# A helical minibinder on the surface of ribokinase

The binder covered an exposed helix of *Enterococcus* ribokinase, together with neighbouring strands and loops. Nonpolar side chains lay along this helix, with charged residues and open backbone groups around them. The binder was a helical miniprotein of 84 residues.

Target sequence: MSVVVVGSLNMDIVMLVDQMPIIGETLLGEDVRYFYGGKGANQAVATSKMNVPVKMVGKVGDDTFGDKLLLHMGMTQVAMSEVKREAGTRTGTAAIIKLPEDNAIIVLPGANQKITPEDVSEQVLDEANVLLVQLEIPLATVAETLHQAKEKGVKTILNPAPYHPDVIELIKDVDYITPNEAEFARMMGHEEEDVTDVEADMLAWSKEHTTRLLVTRGGAGVSYVEAGQVKTVAAPKVQVADTTGAGDTFNGIFAAGLDQDVDFETAVKQAVYGASLAVTKMGAQTAMPTKKQLTKFMTE

Starting binder sequence: SFFKDFLIESESPEEFAEKFKEIFLEEVEEMLDSGLDDEEVIEFIESVIKNLENLEKNEDFSEEMLEAIDELIDYLEEEKEEFE

Structure prediction before any mutation:
Amino acid sequence: MSVVVVGSLNMDIVMLVDQMPIIGETLLGEDVRYFYGGKGANQAVATSKMNVPVKMVGKVGDDTFGDKLLLHMGMTQVAMSEVKREAGTRTGTAAIIKLPEDNAIIVLPGANQKITPEDVSEQVLDEANVLLVQLEIPLATVAETLHQAKEKGVKTILNPAPYHPDVIELIKDVDYITPNEAEFARMMGHEEEDVTDVEADMLAWSKEHTTRLLVTRGGAGVSYVEAGQVKTVAAPKVQVADTTGAGDTFNGIFAAGLDQDVDFETAVKQAVYGASLAVTKMGAQTAMPTKKQLTKFMTE
Amino acid sequence: SFFKDFLIESESPEEFAEKFKEIFLEEVEEMLDSGLDDEEVIEFIESVIKNLENLEKNEDFSEEMLEAIDELIDYLEEEKEEFE
Repeated sequence: MSVVVVGSLNMDIVMLVDQMPIIGETLLGEDVRYFYGGKGANQAVATSKMNVPVKMVGKVGDDTFGDKLLLHMGMTQVAMSEVKREAGTRTGTAAIIKLPEDNAIIVLPGANQKITPEDVSEQVLDEANVLLVQLEIPLATVAETLHQAKEKGVKTILNPAPYHPDVIELIKDVDYITPNEAEFARMMGHEEEDVTDVEADMLAWSKEHTTRLLVTRGGAGVSYVEAGQVKTVAAPKVQVADTTGAGDTFNGIFAAGLDQDVDFETAVKQAVYGASLAVTKMGAQTAMPTKKQLTKFMTE
Repeated sequence: SFFKDFLIESESPEEFAEKFKEIFLEEVEEMLDSGLDDEEVIEFIESVIKNLENLEKNEDFSEEMLEAIDELIDYLEEEKEEFE
């Protein structure tokens, strides 16, 4: 009767600079901003804004960043009783060097690496209708959680982000997998520099695997295979302010649709439109639409 | 139930309230910097008030903690008026 998100909580530290620092030099930055992040937390918040019950399983450190993350999430509609402090461990952190047209990211997983299969109780899964997981926690925990959920008849969604080379070993327990184009190309064995045919790869995927594939394609929308054909739900045209969190918004709204027994094509459309609405505003969680805002956007 | 777990680990009702207000103000500042309008900020504040009101109804807290939660609700109502 609820969505369960098992995943990460991070403090994102964004340093705005004009240029990348050179080894051995000190660079004066322009500003620093702190954002409450982590793909797990972001996707849980996106789901909660659809007025769908959502519970998060995760870990923070026993530090100030952990306290801030817990308070922040407590101001959302996400149920947080299964988010624990891990003693002697720092909260997950993303250090982001933000350039005008690019960025560089250093991730320190911290407490997120301490999430174990035992942190996902049998009772939590017994009460779940949908499980949503990403790849910012230990792969062994993801694998065991997906397996246990699948055995209980829980619908399983894997957002395979960031890419992990062993992701293919998880798919037997995954009902829906939601890579972006780059992640999917790597899943199909392509190198970063290779020219790829996404639709041919998607058709090959559908012949080999029963897991439903949804490839997110940015402004083009989301593609999936049905009846041997690639179908694409086009993203509505919007004025883009910030694409941060678009993928997390898509996954959270898609999970909400599945929990509410919305038909697949409609659930995909809601998620595409929700992600499109989110990119019209700055930020990740703050830009995520409510159900009311999404409904209005889709009927105008 | 989340705030209850956090409150148990806090040193006092006053410490909880101070941290809560700090984080709330940061959230509002970020919403405004991200271009959200007054109606969107009002909806956020109303959702936070609702969470605190539900917490009071569903949890056994000391009189001191209930007073702190009531004061936070009053604080949030005043902050909401700035956007109405």

All structures were computer models, and all effects on binding were predicted from them rather than measured. Each mutant was compared with the parent sequence, the best design up to that point. Mutations always refer to the binder.

## The target helix and its flanking strand

The first mutant combined D5→T, I23→F, V48→A and N51→T. I23 had rested against target L71 and M75, V48 against M75, and N51 had hydrogen-bonded to target Q77 and the T76 backbone; D5 had no stable partner. The predicted loss was large. The binder could not be placed reliably, so crowding by the new ring was only one possible cause.

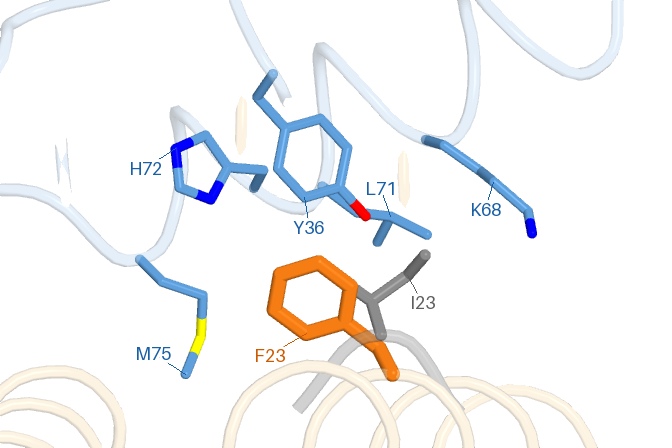
I23→F near target L71, H72 and M75, with the old side chain gray, the new one orange and target residues blue. Only one of the repeated predictions is pictured each time, with dashes for its possible hydrogen bonds; the discussion ignores those that don't recur across predictions.

F6→K replaced a ring lying against target D67 and R85. Predicted binding was essentially unchanged. The lysine only grazed target V83, K84 and R85, suggesting that the ring had been dispensable.

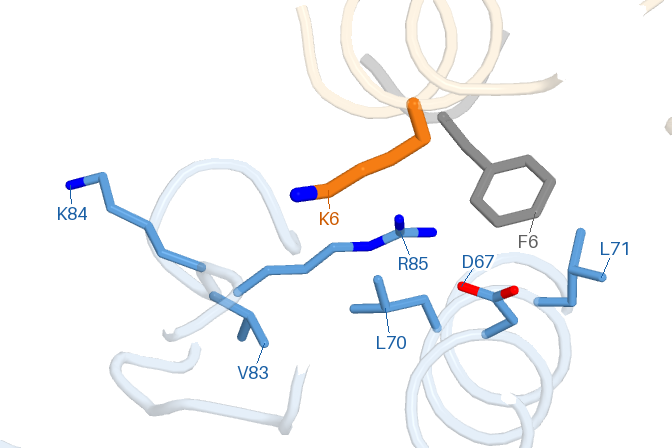
F6→K beside target D67, V83, K84 and R85.

F24→S and E26→G altered a contact with target M75 and a salt bridge to target K68, respectively. A predicted loss followed. Serine scarcely reached M75, glycine had no partner, and binder N51 lost its bond to the target T76 backbone. The missing salt bridge was a plausible cause, as was glycine's tendency to loosen helices.

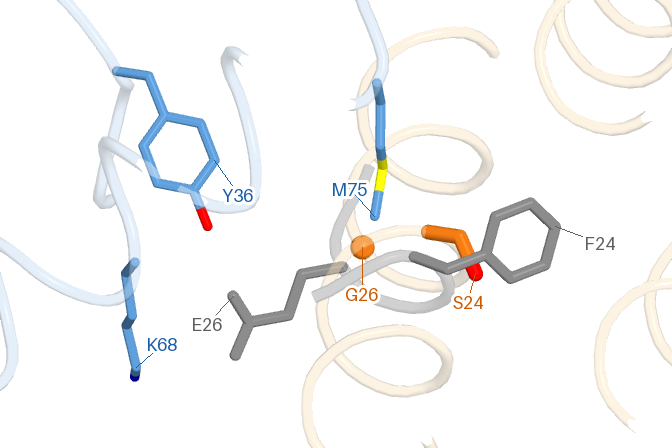
F24→S and E26→G with target Y36, K68 and M75.

## The helix end and the distant loop

F3→Y changed a ring over target G74, and M31→F a side chain touching target T286. The pair brought a predicted loss. Both contacts survived, and tyrosine added hydrogen bonds to the target G74 and M75 backbone, but binder S34 lost its backbone-to-backbone bond with target M282. The new bonds may not have repaid the cost of removing water from polar groups.

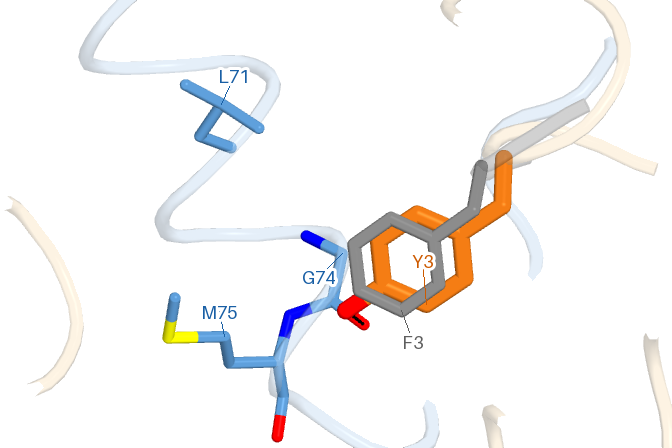
F3→Y beside target L71, G74 and M75.

S34→L came with V48→H. The serine had hydrogen-bonded to the target M282 backbone, while the valine touched target M75. This mutant showed a predicted loss and had no dependable binding position. Leucine lacks serine's hydroxyl and histidine is more polar than valine, so either could have been responsible.

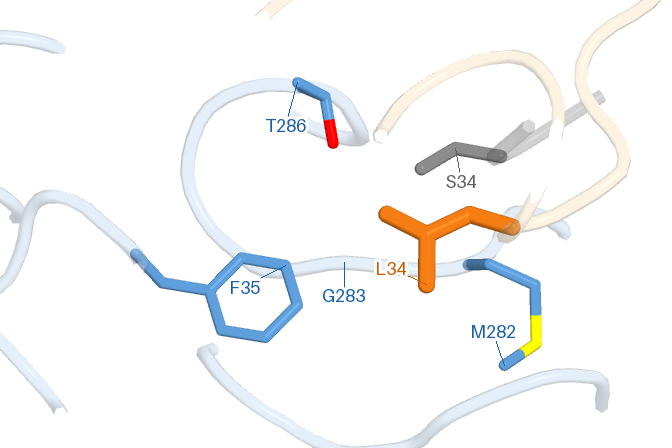
S34→L near target F35, M282, G283 and T286.

## The middle of the helix and its charged borders

I23→V removed one carbon from the side chain facing target L71 and M75. The result was a large predicted gain, and the mutant became the parent sequence. Valine kept both neighbours and also met target K68 and H72. Binder F16 reached target L71 and binder E22 paired with target K68, although binder S34 lost its backbone-to-backbone bond. The smaller side chain probably let the helices sit closer together.

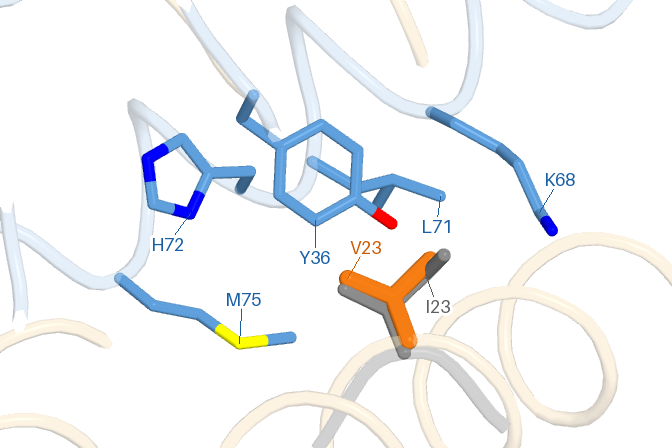
I23→V among target Y36, K68, L71, H72 and M75.

The next mutant carried F2→T, F6→R, E22→W and E43→Q. F2 had touched target G74 and M80, and F6 target D67, L71 and R85; E22 had paired with target K68, while E43 only brushed target K292. A large loss was predicted, with no trustworthy placement. Since lysine had been tolerated at position 6, the lost F2 ring and E22 charge were likelier causes.

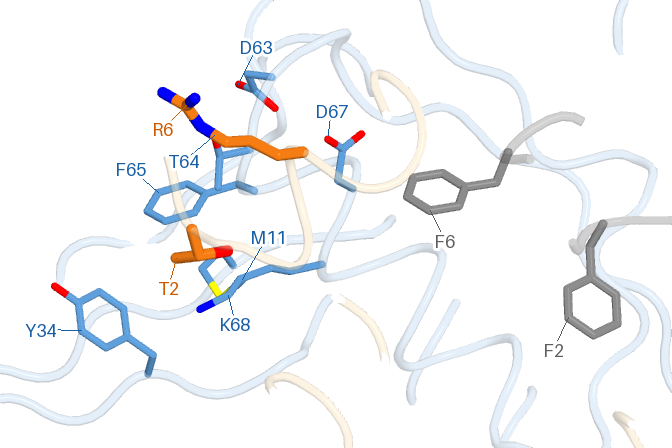
F2→T and F6→R, overlaid on the parent's pose, with target F65, D67 and K68.

E43→Q was then paired with E27→R, which replaced a glutamate lying against target Y36 and hydrogen-bonded to target H72. The predicted loss was large, and the binding position uncertain. A long cation may have suited this spot poorly, but the two mutations were never separated.

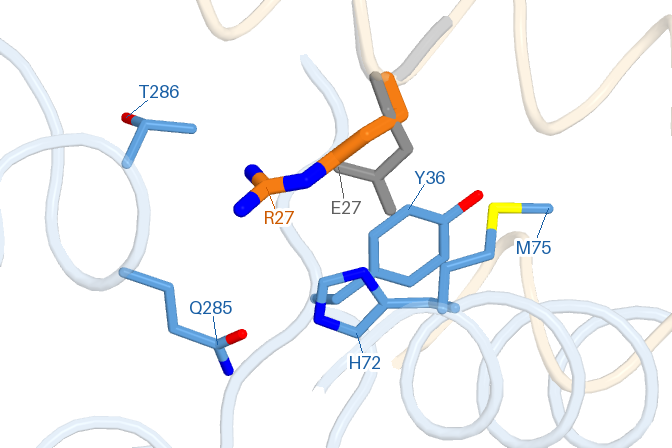
E27→R, overlaid on the parent's pose, with target Y36, H72 and T286.

E26→D shortened the side chain bonded to target Y36 and K68, while V48→K put a charge where valine had touched target M75. Together they gave a large predicted loss. The binder shifted, aspartate found no partner, and lysine bonded to the target M75 and T76 backbone. Position 26 seemed to need reach as well as charge, though the lysine may also have displaced the binder.

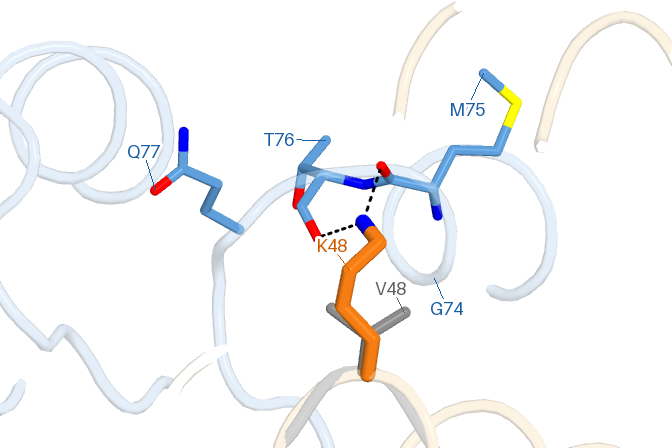
V48→K near target G74, M75, T76 and Q77, with the parent overlaid on the mutant's pose.

## The rim of the interface

F2→N, E26→K, E30→W and L36→Q were made together. On the target, F2 had touched G74 and M80, E26 had bonded to Y36 and K68, E30 had met R33, F35 and T286, and L36 had leaned on K281. The outcome was a predicted loss. Asparagine and glutamine made new hydrogen bonds, and tryptophan spread over target Y34, F35, Y36 and T286. Lysine had no partner, however, and the added contacts apparently failed to replace the lost salt bridges and nonpolar contact.

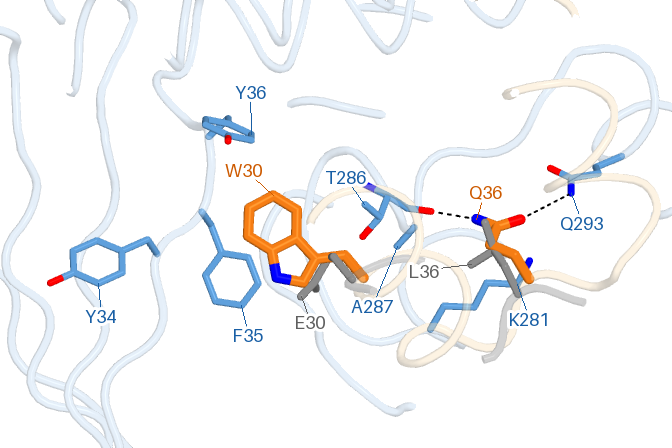
E30→W and L36→Q with target Y34, F35, Y36, K281 and T286.

In F24→A with N51→K, the old ring had touched target M75, and the asparagine had bonded to target Q77 and the backbone of G74 and T76. A predicted gain made this the parent sequence. Alanine still touched M75, while lysine kept the backbone bonds and also lay against the methionine. Its long carbon chain may have helped enclose M75, though neither mutation was tested alone.

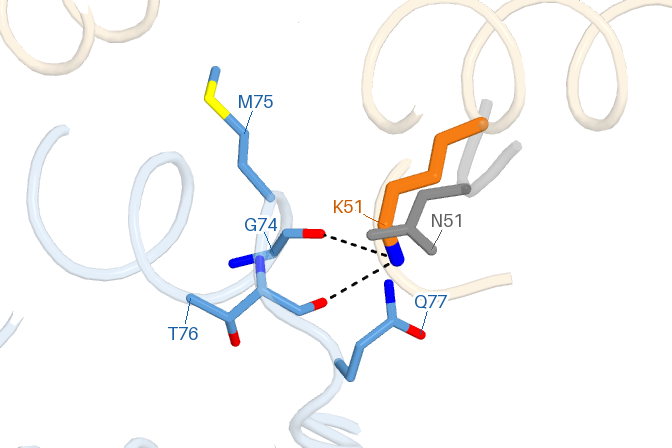
N51→K beside target G74, M75, T76 and Q77.

F2→Y, D33→N, S34→A and E40→G came next. F2 had covered target L70, G74 and M80; D33 had paired with target R33, S34 had bonded to target M282 and T286, and E40 to target Q293. The models predicted a loss. Tyrosine kept the ring's contacts and bonded to the target L70 backbone, but the other replacements made faint contact or none, probably weakening the polar rim.

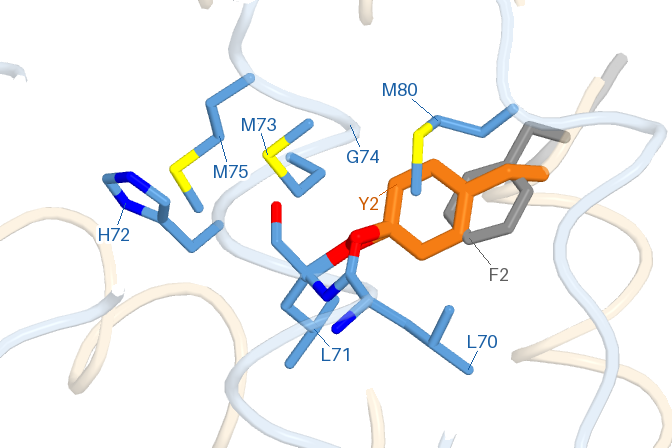
F2→Y near target L70, G74 and M80.

Another mutant joined E9→R, A24→S, D33→A and S34→R. E9 and D33 had formed salt bridges with target R85 and R33, A24 had touched target M75, and S34 had bonded to target M282 and T286. This produced a large predicted loss. The replacements at 24 and 34 kept their partners, but both salt bridges vanished and binder R9 sat close to target R85, where repulsion was likely.

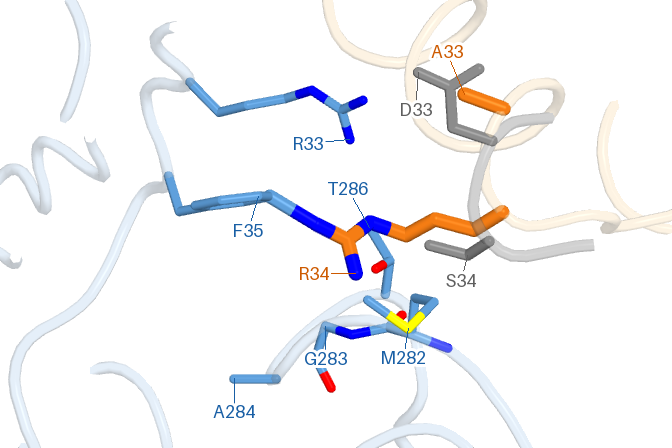
S34→R and D33→A with target R33, M282 and T286.

E30→L and D33→E changed two acids paired with target R33; E30 had also touched target F35 and T286. Neither a clear gain nor a loss was predicted, and the parent was retained. Leucine lay against target F35 and Y36, binder E33 kept the salt bridge, and binder E40 gained one with target K281. One acid beside the arginine appeared sufficient.

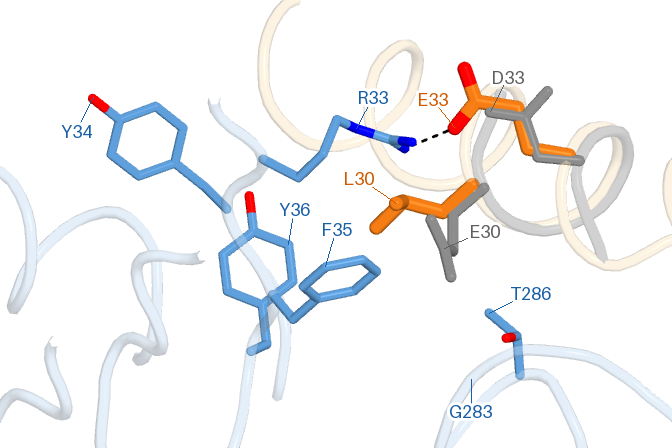
E30→L and D33→E near target R33, F35 and Y36.

## The nonpolar face and the adjoining backbone

F3→V shrank a ring spanning target L71, G74 and M75, and E40→L replaced the partner of target Q293. The predicted loss was large. Valine made no lasting contact, leucine hardly reached Q293, and binder F2 and F6 lost contacts too. Glycine leaves a hollow in a helix surface, and valine was probably too short to fill the one at target G74.

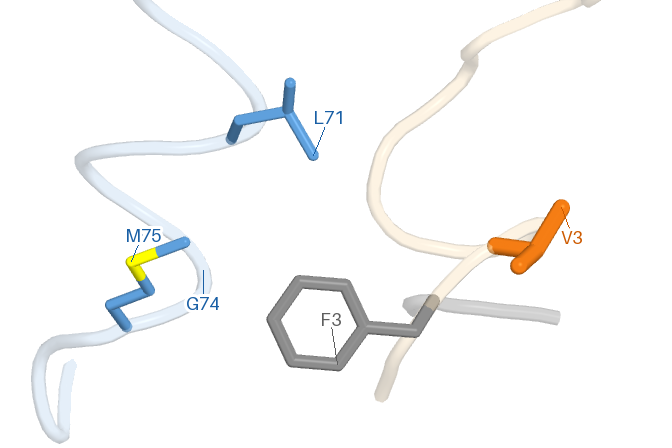
F3→V with target L71, G74 and M75.

F20→Y, V23→Y and F44→Y altered residues around target M75, with V23 also touching target K68, L71 and H72. They came with E26→H, at the partner of target Y36 and K68. A large predicted loss resulted. The binder adopted a different pose, with its Y20 bonded to target H72, its Y44 bonded to the target M75 backbone, and the histidine unpaired. Bulk at 23 and hydroxyls around the methionine may have prevented the earlier fit.

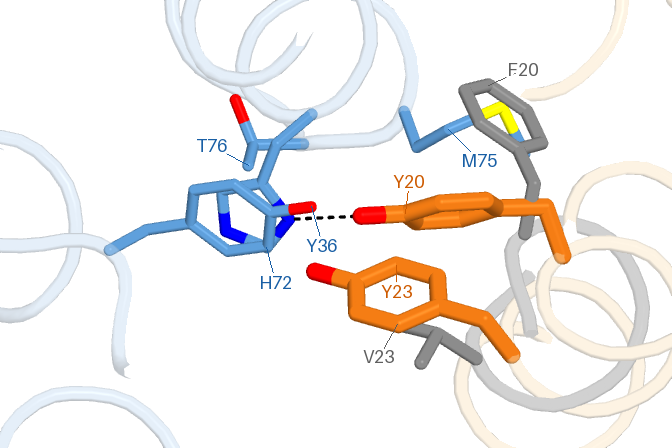
V23→Y and F20→Y near target Y36, H72 and M75, with the parent overlaid on the mutant's pose.

D5→R, F6→V, D33→E and I69→L were combined. D5 and I69 had no stable target contact, F6 had touched target D67, L70, L71 and R85, and D33 had paired with target R33. This mutant earned a predicted gain and was adopted. Arginine hydrogen-bonded to the backbone of target S81 and V83, valine touched target L71, glutamate kept the salt bridge, and leucine stayed off the interface. Arginine's reach to backbone carbonyls was a plausible benefit, but was not isolated.

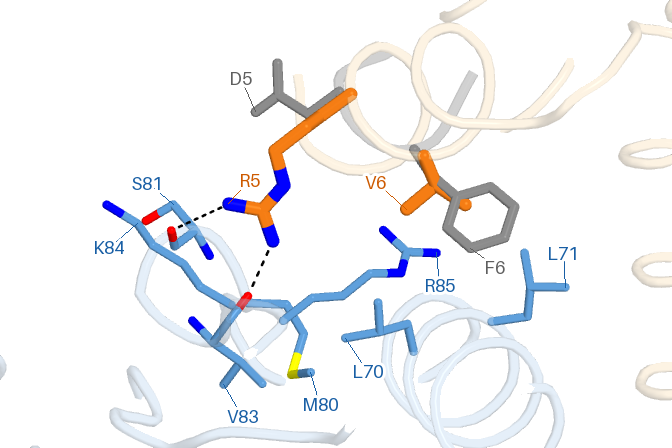
F6→V and D5→R with target L71, S81, V83 and R85.

## The whole interface

That last mutant was the best overall, with a confidently modelled interface and a large predicted gain over the start. It carried D5→R, F6→V, I23→V, F24→A, D33→E, N51→K and I69→L.

Final binder sequence: SFFKRVLIESESPEEFAEKFKEVALEEVEEMLESGLDDEEVIEFIESVIKKLENLEKNEDFSEEMLEALDELIDYLEEEKEEFE

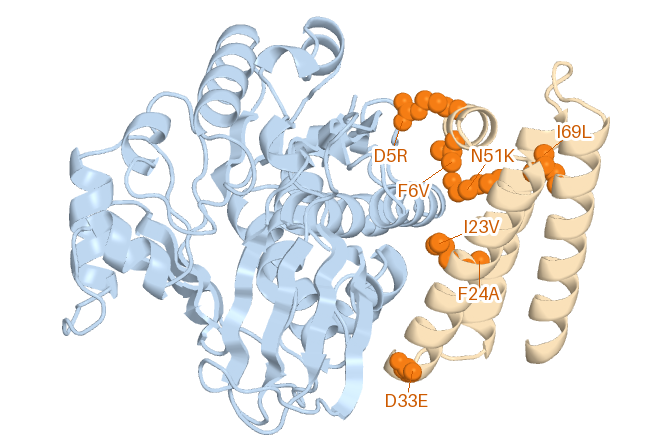
The final complex, with the target pale blue, the binder pale orange and side chains that differ from the start as orange spheres.

The predictions favored a close nonpolar fit over target L71, G74 and M75. Binder F2 and F3 covered the glycine, while F20, A24, F44 and V48 surrounded the methionine. The clearest single preference was for compact valine at binder position 23; positions 6 and 24 did not need rings.

Around this core, the favored designs set binder E9 against target R85, binder E22 and E26 against target K68, and an acid at 33 against target R33. Binder R5, S34 and K51 bonded to exposed target backbone, and binder E40 to target Q293. Although most evidence came from combined mutations, the predictions argued against rings at 23, a small residue at 3, polar groups at 48, any shortening of E26, and removing or reversing the acids that faced the target's basic residues, E30 excepted.